Student: What is the target, and where does the binder sit?

Tutor: It is a bacterial Sel1 repeat family protein, possibly a single domain. A nanobody covers a mostly helical site with both nonpolar and polar side chains. All structures and binding effects here are predicted, not measured.

Student: The target sequence is: MMNSFNEAIDPVLLCKVSCGDIPATVELGEIFYQQQRYGFATSLFRLASKQGDQKATERLADIDRLIYSHKTEQEG

The starting nanobody, numbered sequentially along its chain, is: QVQLVETGGGLVQPGGSLRLSCTASGFTFSSSFSNWVRQAPGKGLEWLSGIFVEPGSTYYADSVKGRFTISRDNAKNTLYLQMNSLQPDDTAVYFCAKILAGSDENYYEGGKRIWGQGTQVTVSS

Folding the sequences together gives this model.
């Protein structure tokens, strides 16, 4: 049985993100990405990508491809 | 343009209570991570509390847990911090800060970190 950690994000992570820590911002973005909450994920990855983070930039491209592919399947 | 304005600061005696408000104006995103941060004289920033719009999960630093309560009123686009049992060590400038996020349907919007100008809280006899 999976523990319900959906809403139990580590407060230390949130503290770091609130203070602008780039690795923490990417980590929170990844959590939302894995939950398929792409609105939250994109917002966090954009913050990190603007500061040069390569992982965030790659994830933004990944999200764009996922959204484009999904729309094509629905329209097809 | 999005702006955050904090109000509700002031002078209070030890043991007292205050409620801070943070009102957003301009465009309002449907999703956000909203939080309160303070800075005491001569010290760095201290994160206090945060809330996600959905599902409204709340988080607190250990130093304020049980004394402070974060909440929001979506209709008023306002974030609150209820502060009870205030002590002189709570004296600081209190800031509201948000990370604005787009929804799954409008994910192009977001990726902004917005800070208010702060409100002074002074706890003194």
């Amino acid at each position: 049985m999976m523990n319900s950690f959906n809403e139990a994000i580590d407060p230390v992570l949130l503290c770091k993100v609130s203070c602008g820590d780039i690795p923490a911002t990417v980590e929170l973005g990844e959590i939302f990405y894995q939950q398929q909450r792409y609105g939250f994920a994109t917002s966090l990855f954009r913050l990190a990508s603007k500061q040069g983070d390569q992982k965030a930039t790659e994830r933004l491209a990944d999200i764009d491809r996922l959204i484009y592919s999904h729309k094509t399947e629905q329209e097809g | 343009q999005v702006q955050l304005v904090e109000t509700g600061g002031g002078l209070v005696q030890p043991g007292g209570s205050l409620r801070l408000s943070c009102t957003a104006s301009g465009f309002t995103f449907s999703s956000s991570f909203s939080n309160w941060v303070r800075q005491a004289p001569g010290k760095g920033l201290e994160w206090l509390s945060g809330i996600f719009v959905e599902p409204g999960s709340t988080y607190y630093a250990d130093s304020v847990k049980g004394r402070f309560t974060i909440s929001r009123d979506n209709a008023k686009n306002t974030l609150y911090l209820q502060m009870n049992s205030l002590q002189p060590d709570d004296t600081a400038v209190y800031f509201c800060a948000k990370i604005l996020a787009g929804s799954d349907e409008n994910y192009y919007e977001g990726g902004k970190r917005i800070w208010g100008q702060g409100t002074q809280v002074t706890v003194s006899s």

How would you characterise binding after N35->H?

Tutor: Predicted binding is impaired. In CDR1, N35 hydrogen-bonds to target S18. Histidine yields no reliable pose, perhaps because its ring cannot fit where the small amide does.

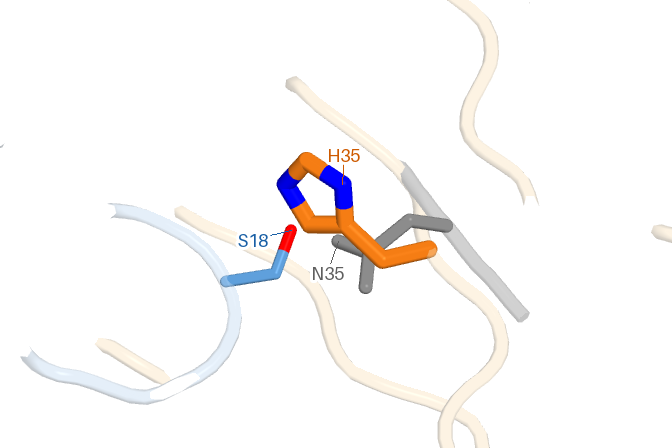
N35->H beside target S18, with the old side chain gray, the new one orange and the target blue. Here and below, any dashes link polar atoms that lie close in one sampled model; some don't hold up in repeat predictions, and the text doesn't count them.

Student: With Y108->Q, would the binder hold on more firmly?

Tutor: Yes, more firmly, by prediction. This CDR3 position keeps its backbone hydrogen bond to target R46 and adds a hydrogen bond to target D64, while binder Y107 gains contact with target I63. Shedding the bulky ring may matter more than the new bond. This variant becomes the parent sequence, the best so far, on which swaps are made.

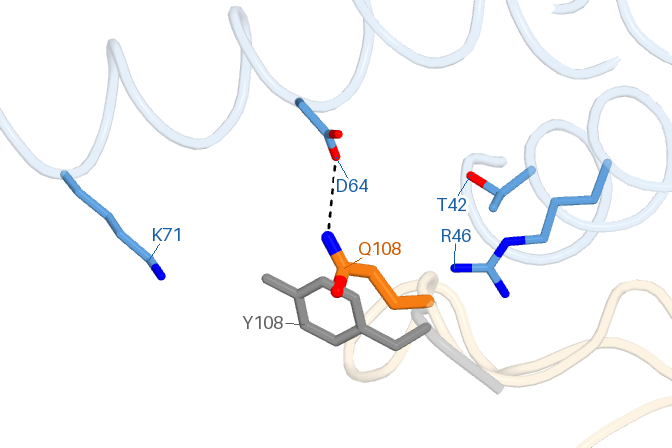
Y108->Q near target R46 and D64.

Student: Verdict on P55->L?

Tutor: Beneficial, as modelled. Proline in CDR2 makes no lasting contact, whereas leucine lies against target F32, R37 and F40. Covering that partly aromatic patch probably outweighs binder I99 losing touch with target L44. The parent sequence takes L55.

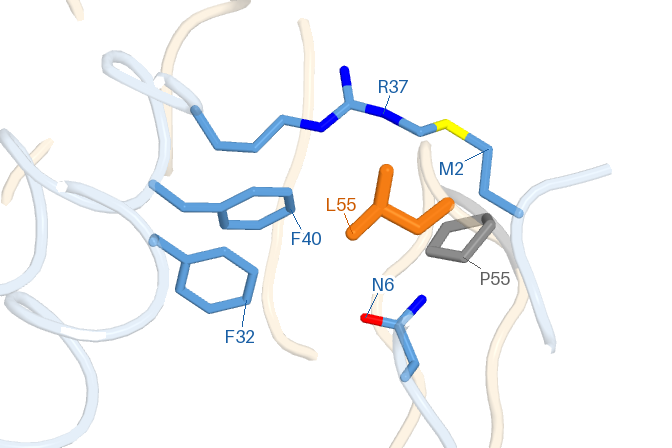
P55->L near target F32, R37 and F40.

Student: How does binding shift, if at all, with Y59->Q?

Tutor: It is predicted to shift sharply downward. This CDR2 tyrosine rests on target N6, I9 and L14, and glutamine gives no dependable pose. A polar amide is probably a poor substitute for the broad ring.

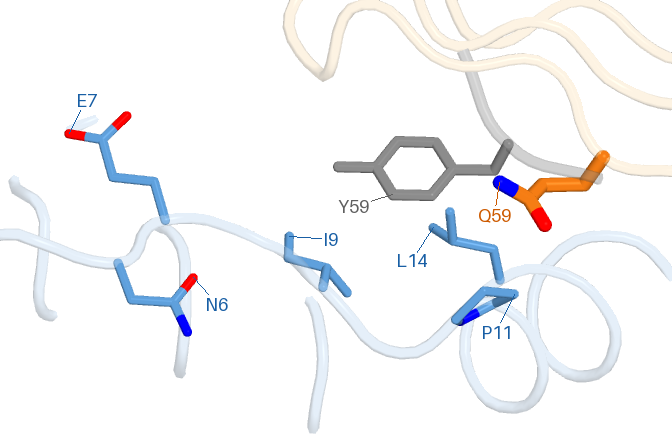
Y59->Q near target N6, I9 and L14.

Student: Is binding better after S57->N with G111->K, or not?

Tutor: It is computed to be far worse, with no trustworthy pose. In the parent sequence, S57 grazes target N6, and the G111 backbone hydrogen-bonds to target S43 and K50. Lysine might crowd that close approach, but the swaps cannot be judged separately.

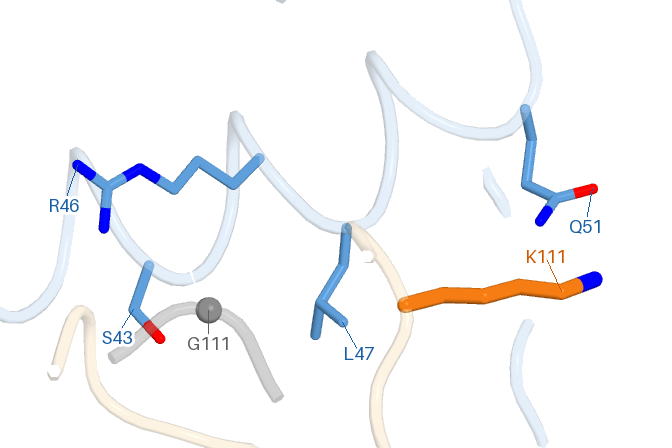
G111->K laid onto the parent sequence's pose, near target S43, R46 and L47.

Student: What is the outcome of Y107->M?

Tutor: Weaker predicted binding. In CDR3, tyrosine touches target Y38, T42, I63 and I67 and hydrogen-bonds to D64. Methionine keeps target Y38 and I67, adding G39 and a backbone bond to R46, while binder D104 loses its salt bridge to target R37. The rigid ring and its hydroxyl may brace the loop better.

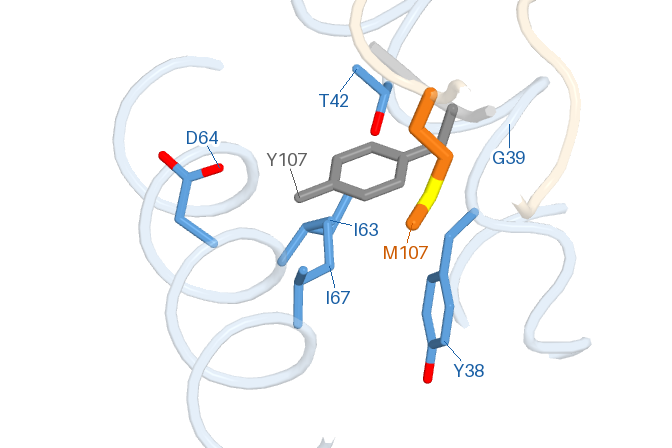
Y107->M near target Y38, T42, D64 and I67.

Student: Would S57->E tighten the hold?

Tutor: No, the expected hold is about as firm as before. Serine in CDR2 only brushes target N6, and glutamate finds no steady partner, suggesting a peripheral position. Binder I99 regains target L44, but the parent sequence keeps serine.

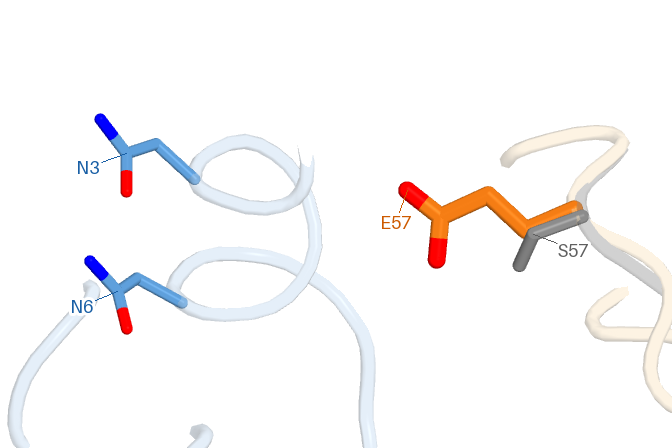
S57->E near target N3 and N6.

Student: Your verdict on Y59->L?

Tutor: Strongly detrimental in the prediction. Tyrosine's packing against target N6, I9 and L14 gives way to an uncertain pose. Since leucine fares poorly like glutamine, the ring's shape and reach seem to matter beyond hydrophobicity.

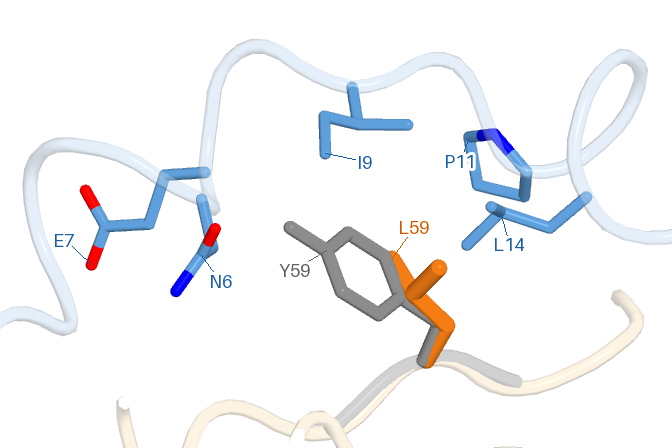
Y59->L laid onto the parent sequence's pose, near target N6, I9 and L14.

Student: Does binding shift with G110->Y?

Tutor: It shifts downward, as computed. This CDR3 position trades a backbone bond to target R46 for packing against target S43. Binder Y107 gains a backbone bond to that arginine, but binder L100, A101 and D104 lose contacts, so the ring may displace the loop.

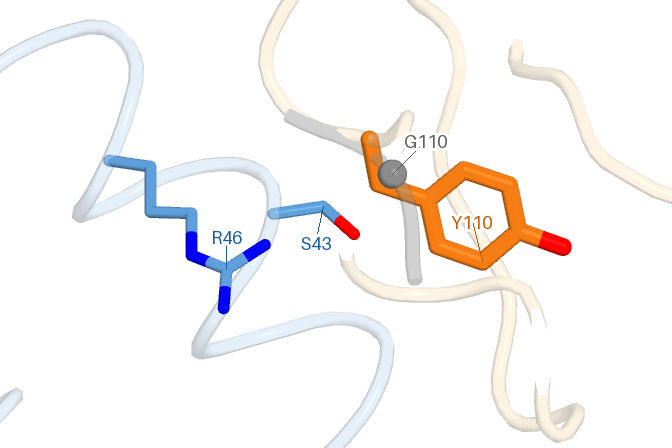
G110->Y near target S43 and R46.

Student: Is binding better after F33->R?

Tutor: No, it is predicted to be much worse. F33 in CDR1 sits against target L14, and arginine leaves no convincing pose. Burying a charge on that nonpolar surface is probably costly.

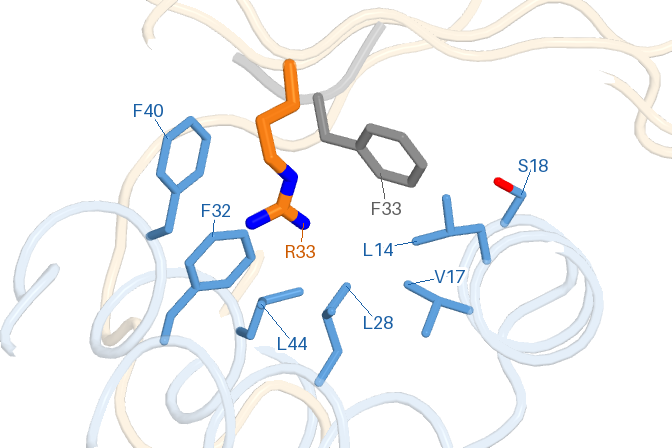
F33->R laid onto the parent sequence's pose, near target L14, V17 and F32.

Student: Characterise the outcome of D104->L with G111->I.

Tutor: Modelled binding is severely impaired, and the pose is unresolved. In the parent sequence, D104 forms a salt bridge with target R37 and bonds to the target Y38 backbone, while G111 bonds to target S43 and K50. Lost charge, added bulk or both could be responsible.

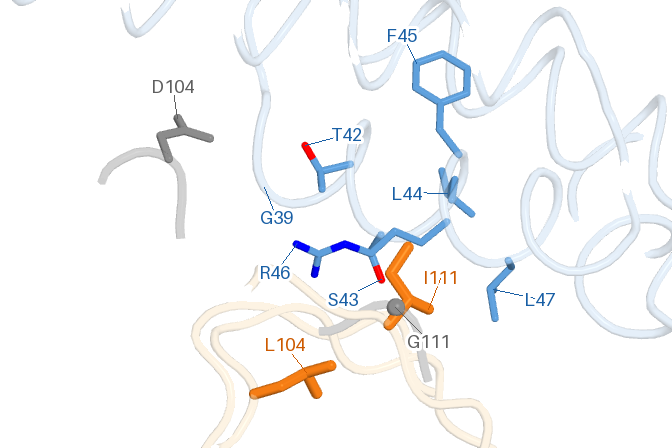
D104->L and G111->I laid onto the parent sequence's pose, near target G39, S43 and R46.

Student: Would A101->L with K112->E hold the target more firmly?

Tutor: Yes, the predicted hold is firmer. In CDR3, alanine touches target F40, while leucine also reaches target L44. Binder residue 112 only skims target L47 either way. Binder G102 gains backbone bonds to target F40 and S43, though some other contacts go. Fuller nonpolar packing or a charge better suited to this basic helix could help, but neither swap is isolated. Both enter the parent sequence.

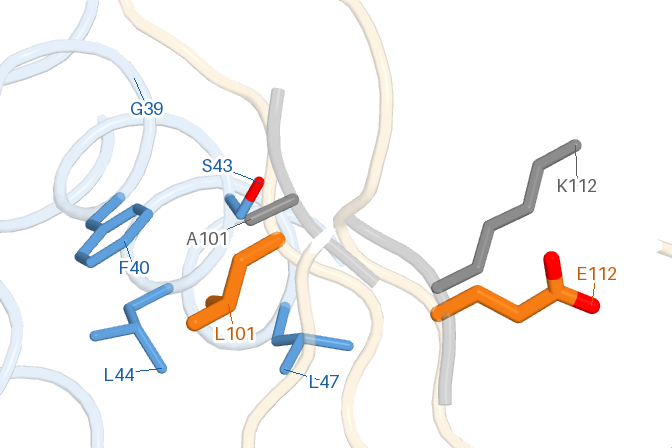
A101->L and K112->E near target F40, L44 and L47.

Student: Verdict on G102->H?

Tutor: Detrimental, by prediction. The backbone bonds to target F40 and S43 survive, but binder D104 loses its bonds to target Y38 and G39, and binder E105 replaces Y107 against target I67. Adding a side chain may reshape CDR3.

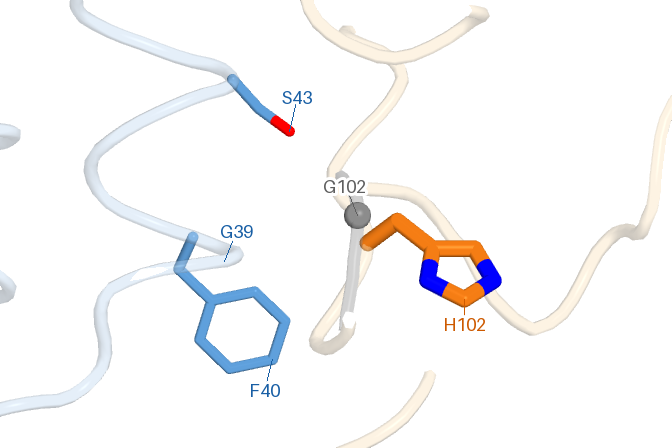
G102->H near target G39, F40 and S43.

Student: How does binding move, if at all, with I99->L plus L100->T?

Tutor: Downward, in the model. Before and after, binder residue 99 contacts target L47 and residue 100 grazes target S43. However, binder L101 loses target L44, and binder G111 its bond to target K50. CDR3 may sit differently because of either swap.

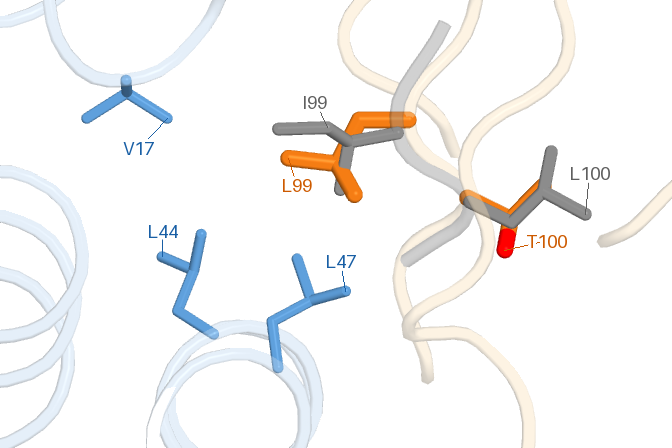
I99->L and L100->T near target V17, L44 and L47.

Student: Is binding better after Q108->L, or not?

Tutor: Not better; predicted binding is essentially unchanged. Both residues bond to target R46 through their backbone, and glutamine's bond to target D64 is already absent in this parent sequence. The amide therefore seems dispensable, though Q108 stays.

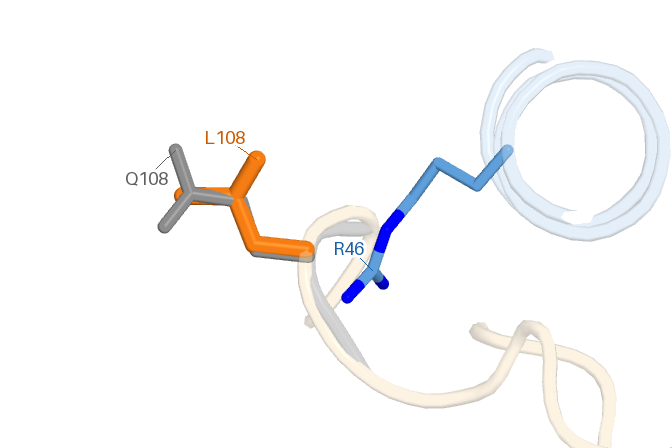
Q108->L beside target R46.

Student: How would you describe the outcome of I99->V?

Tutor: Computed binding is impaired. Isoleucine presses against target L47, whereas valine scarcely reaches target L44 and L47. Binder F33 gains target V17, apparently too little to offset the shorter side chain.

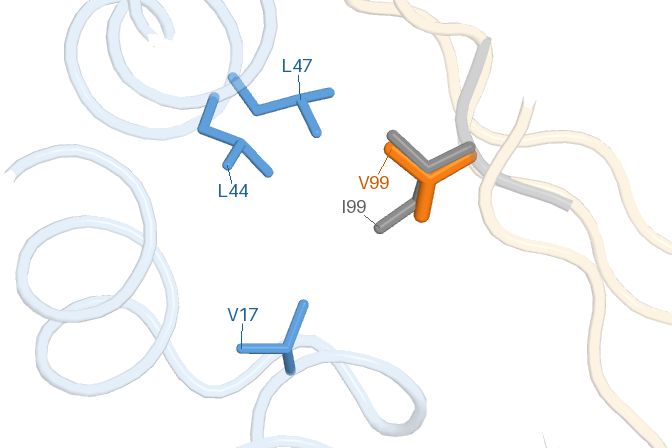
I99->V near target V17, L44 and L47.

Student: Would G110->N give a firmer grip?

Tutor: No, a looser one is predicted. Glycine now lightly touches target S43 and R46. Asparagine hydrogen-bonds to that arginine, but binder I99 loses target L47. As with tyrosine, a local gain seems to disturb packing elsewhere.

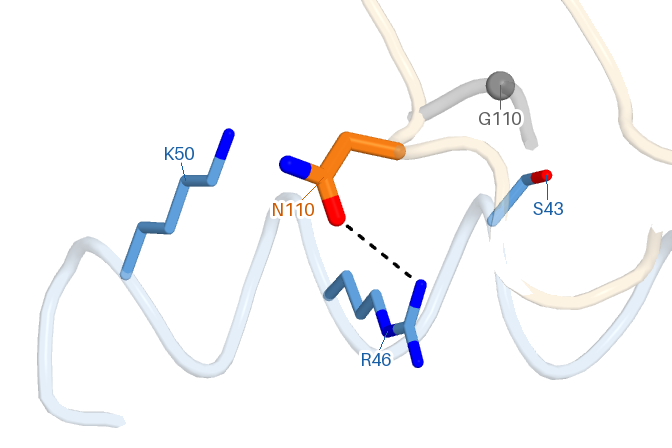
G110->N near target S43, R46 and K50.

Student: Verdict on Q108->L with E109->P?

Tutor: Detrimental, as modelled. The Q108 backbone bond to target R46 disappears, as does E109's faint contact with target S43 and R46, and binder Y107 loses target I67. Since Q108->L alone is neutral, proline's constrained backbone is the likelier cause.

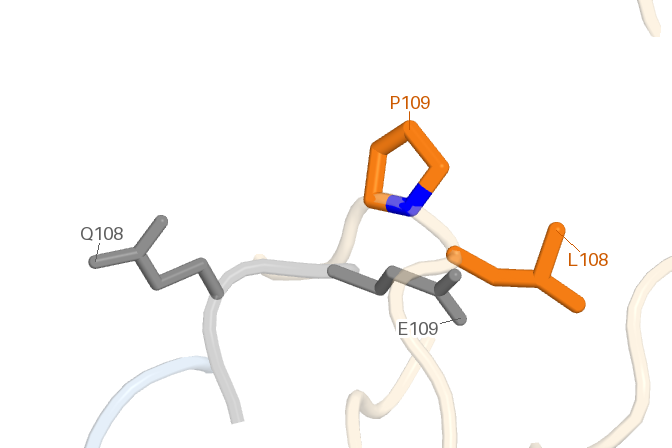
Q108->L and E109->P, with the old binder laid onto the new pose.

Student: Which design is best overall?

Tutor: The one carrying P55->L, A101->L, Y108->Q and K112->E. Its predicted binding is far better than the starting design's, with moderate confidence in the interface. Its sequence is: QVQLVETGGGLVQPGGSLRLSCTASGFTFSSSFSNWVRQAPGKGLEWLSGIFVELGSTYYADSVKGRFTISRDNAKNTLYLQMNSLQPDDTAVYFCAKILLGSDENYQEGGERIWGQGTQVTVSS

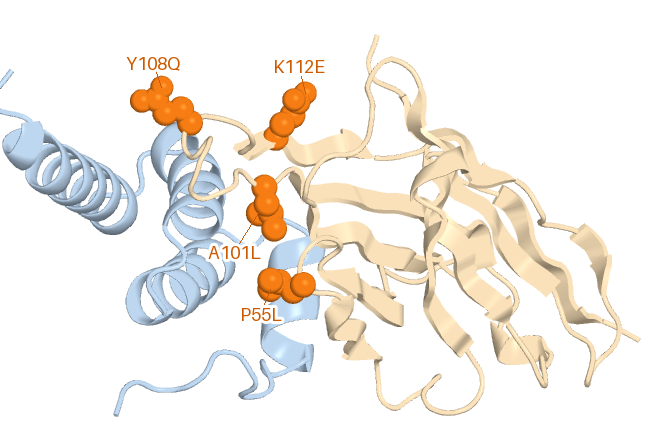
The final complex, with the target pale blue, the binder pale orange and the changed side chains as orange spheres.

Student: What does this target want from a binder?

Tutor: The predictions favor aromatics around target I9 and L14, supplied by binder F33, Y59 and the unvaried W47 and F52, with a small amide at binder 35 for target S18. They favor leucines at binder 55 and 101 against target F40, the latter assessed only alongside E112, and isoleucine at binder 99 against target L47. Binder Y107 suits target T42 and I67, while binder 108 accepts glutamine or leucine.

Backbone hydrogen bonds from CDR3 to target F40, S43, R46 and K50 complete the interface, along with binder D104's bonds to the target backbone. The predictions favor keeping binder glycines 102 and 110 and, on evidence from paired swaps only, G111 and D104. They argue against replacing the rings at binder 33, 59 and 107, shortening binder 99, and probably proline at binder 109.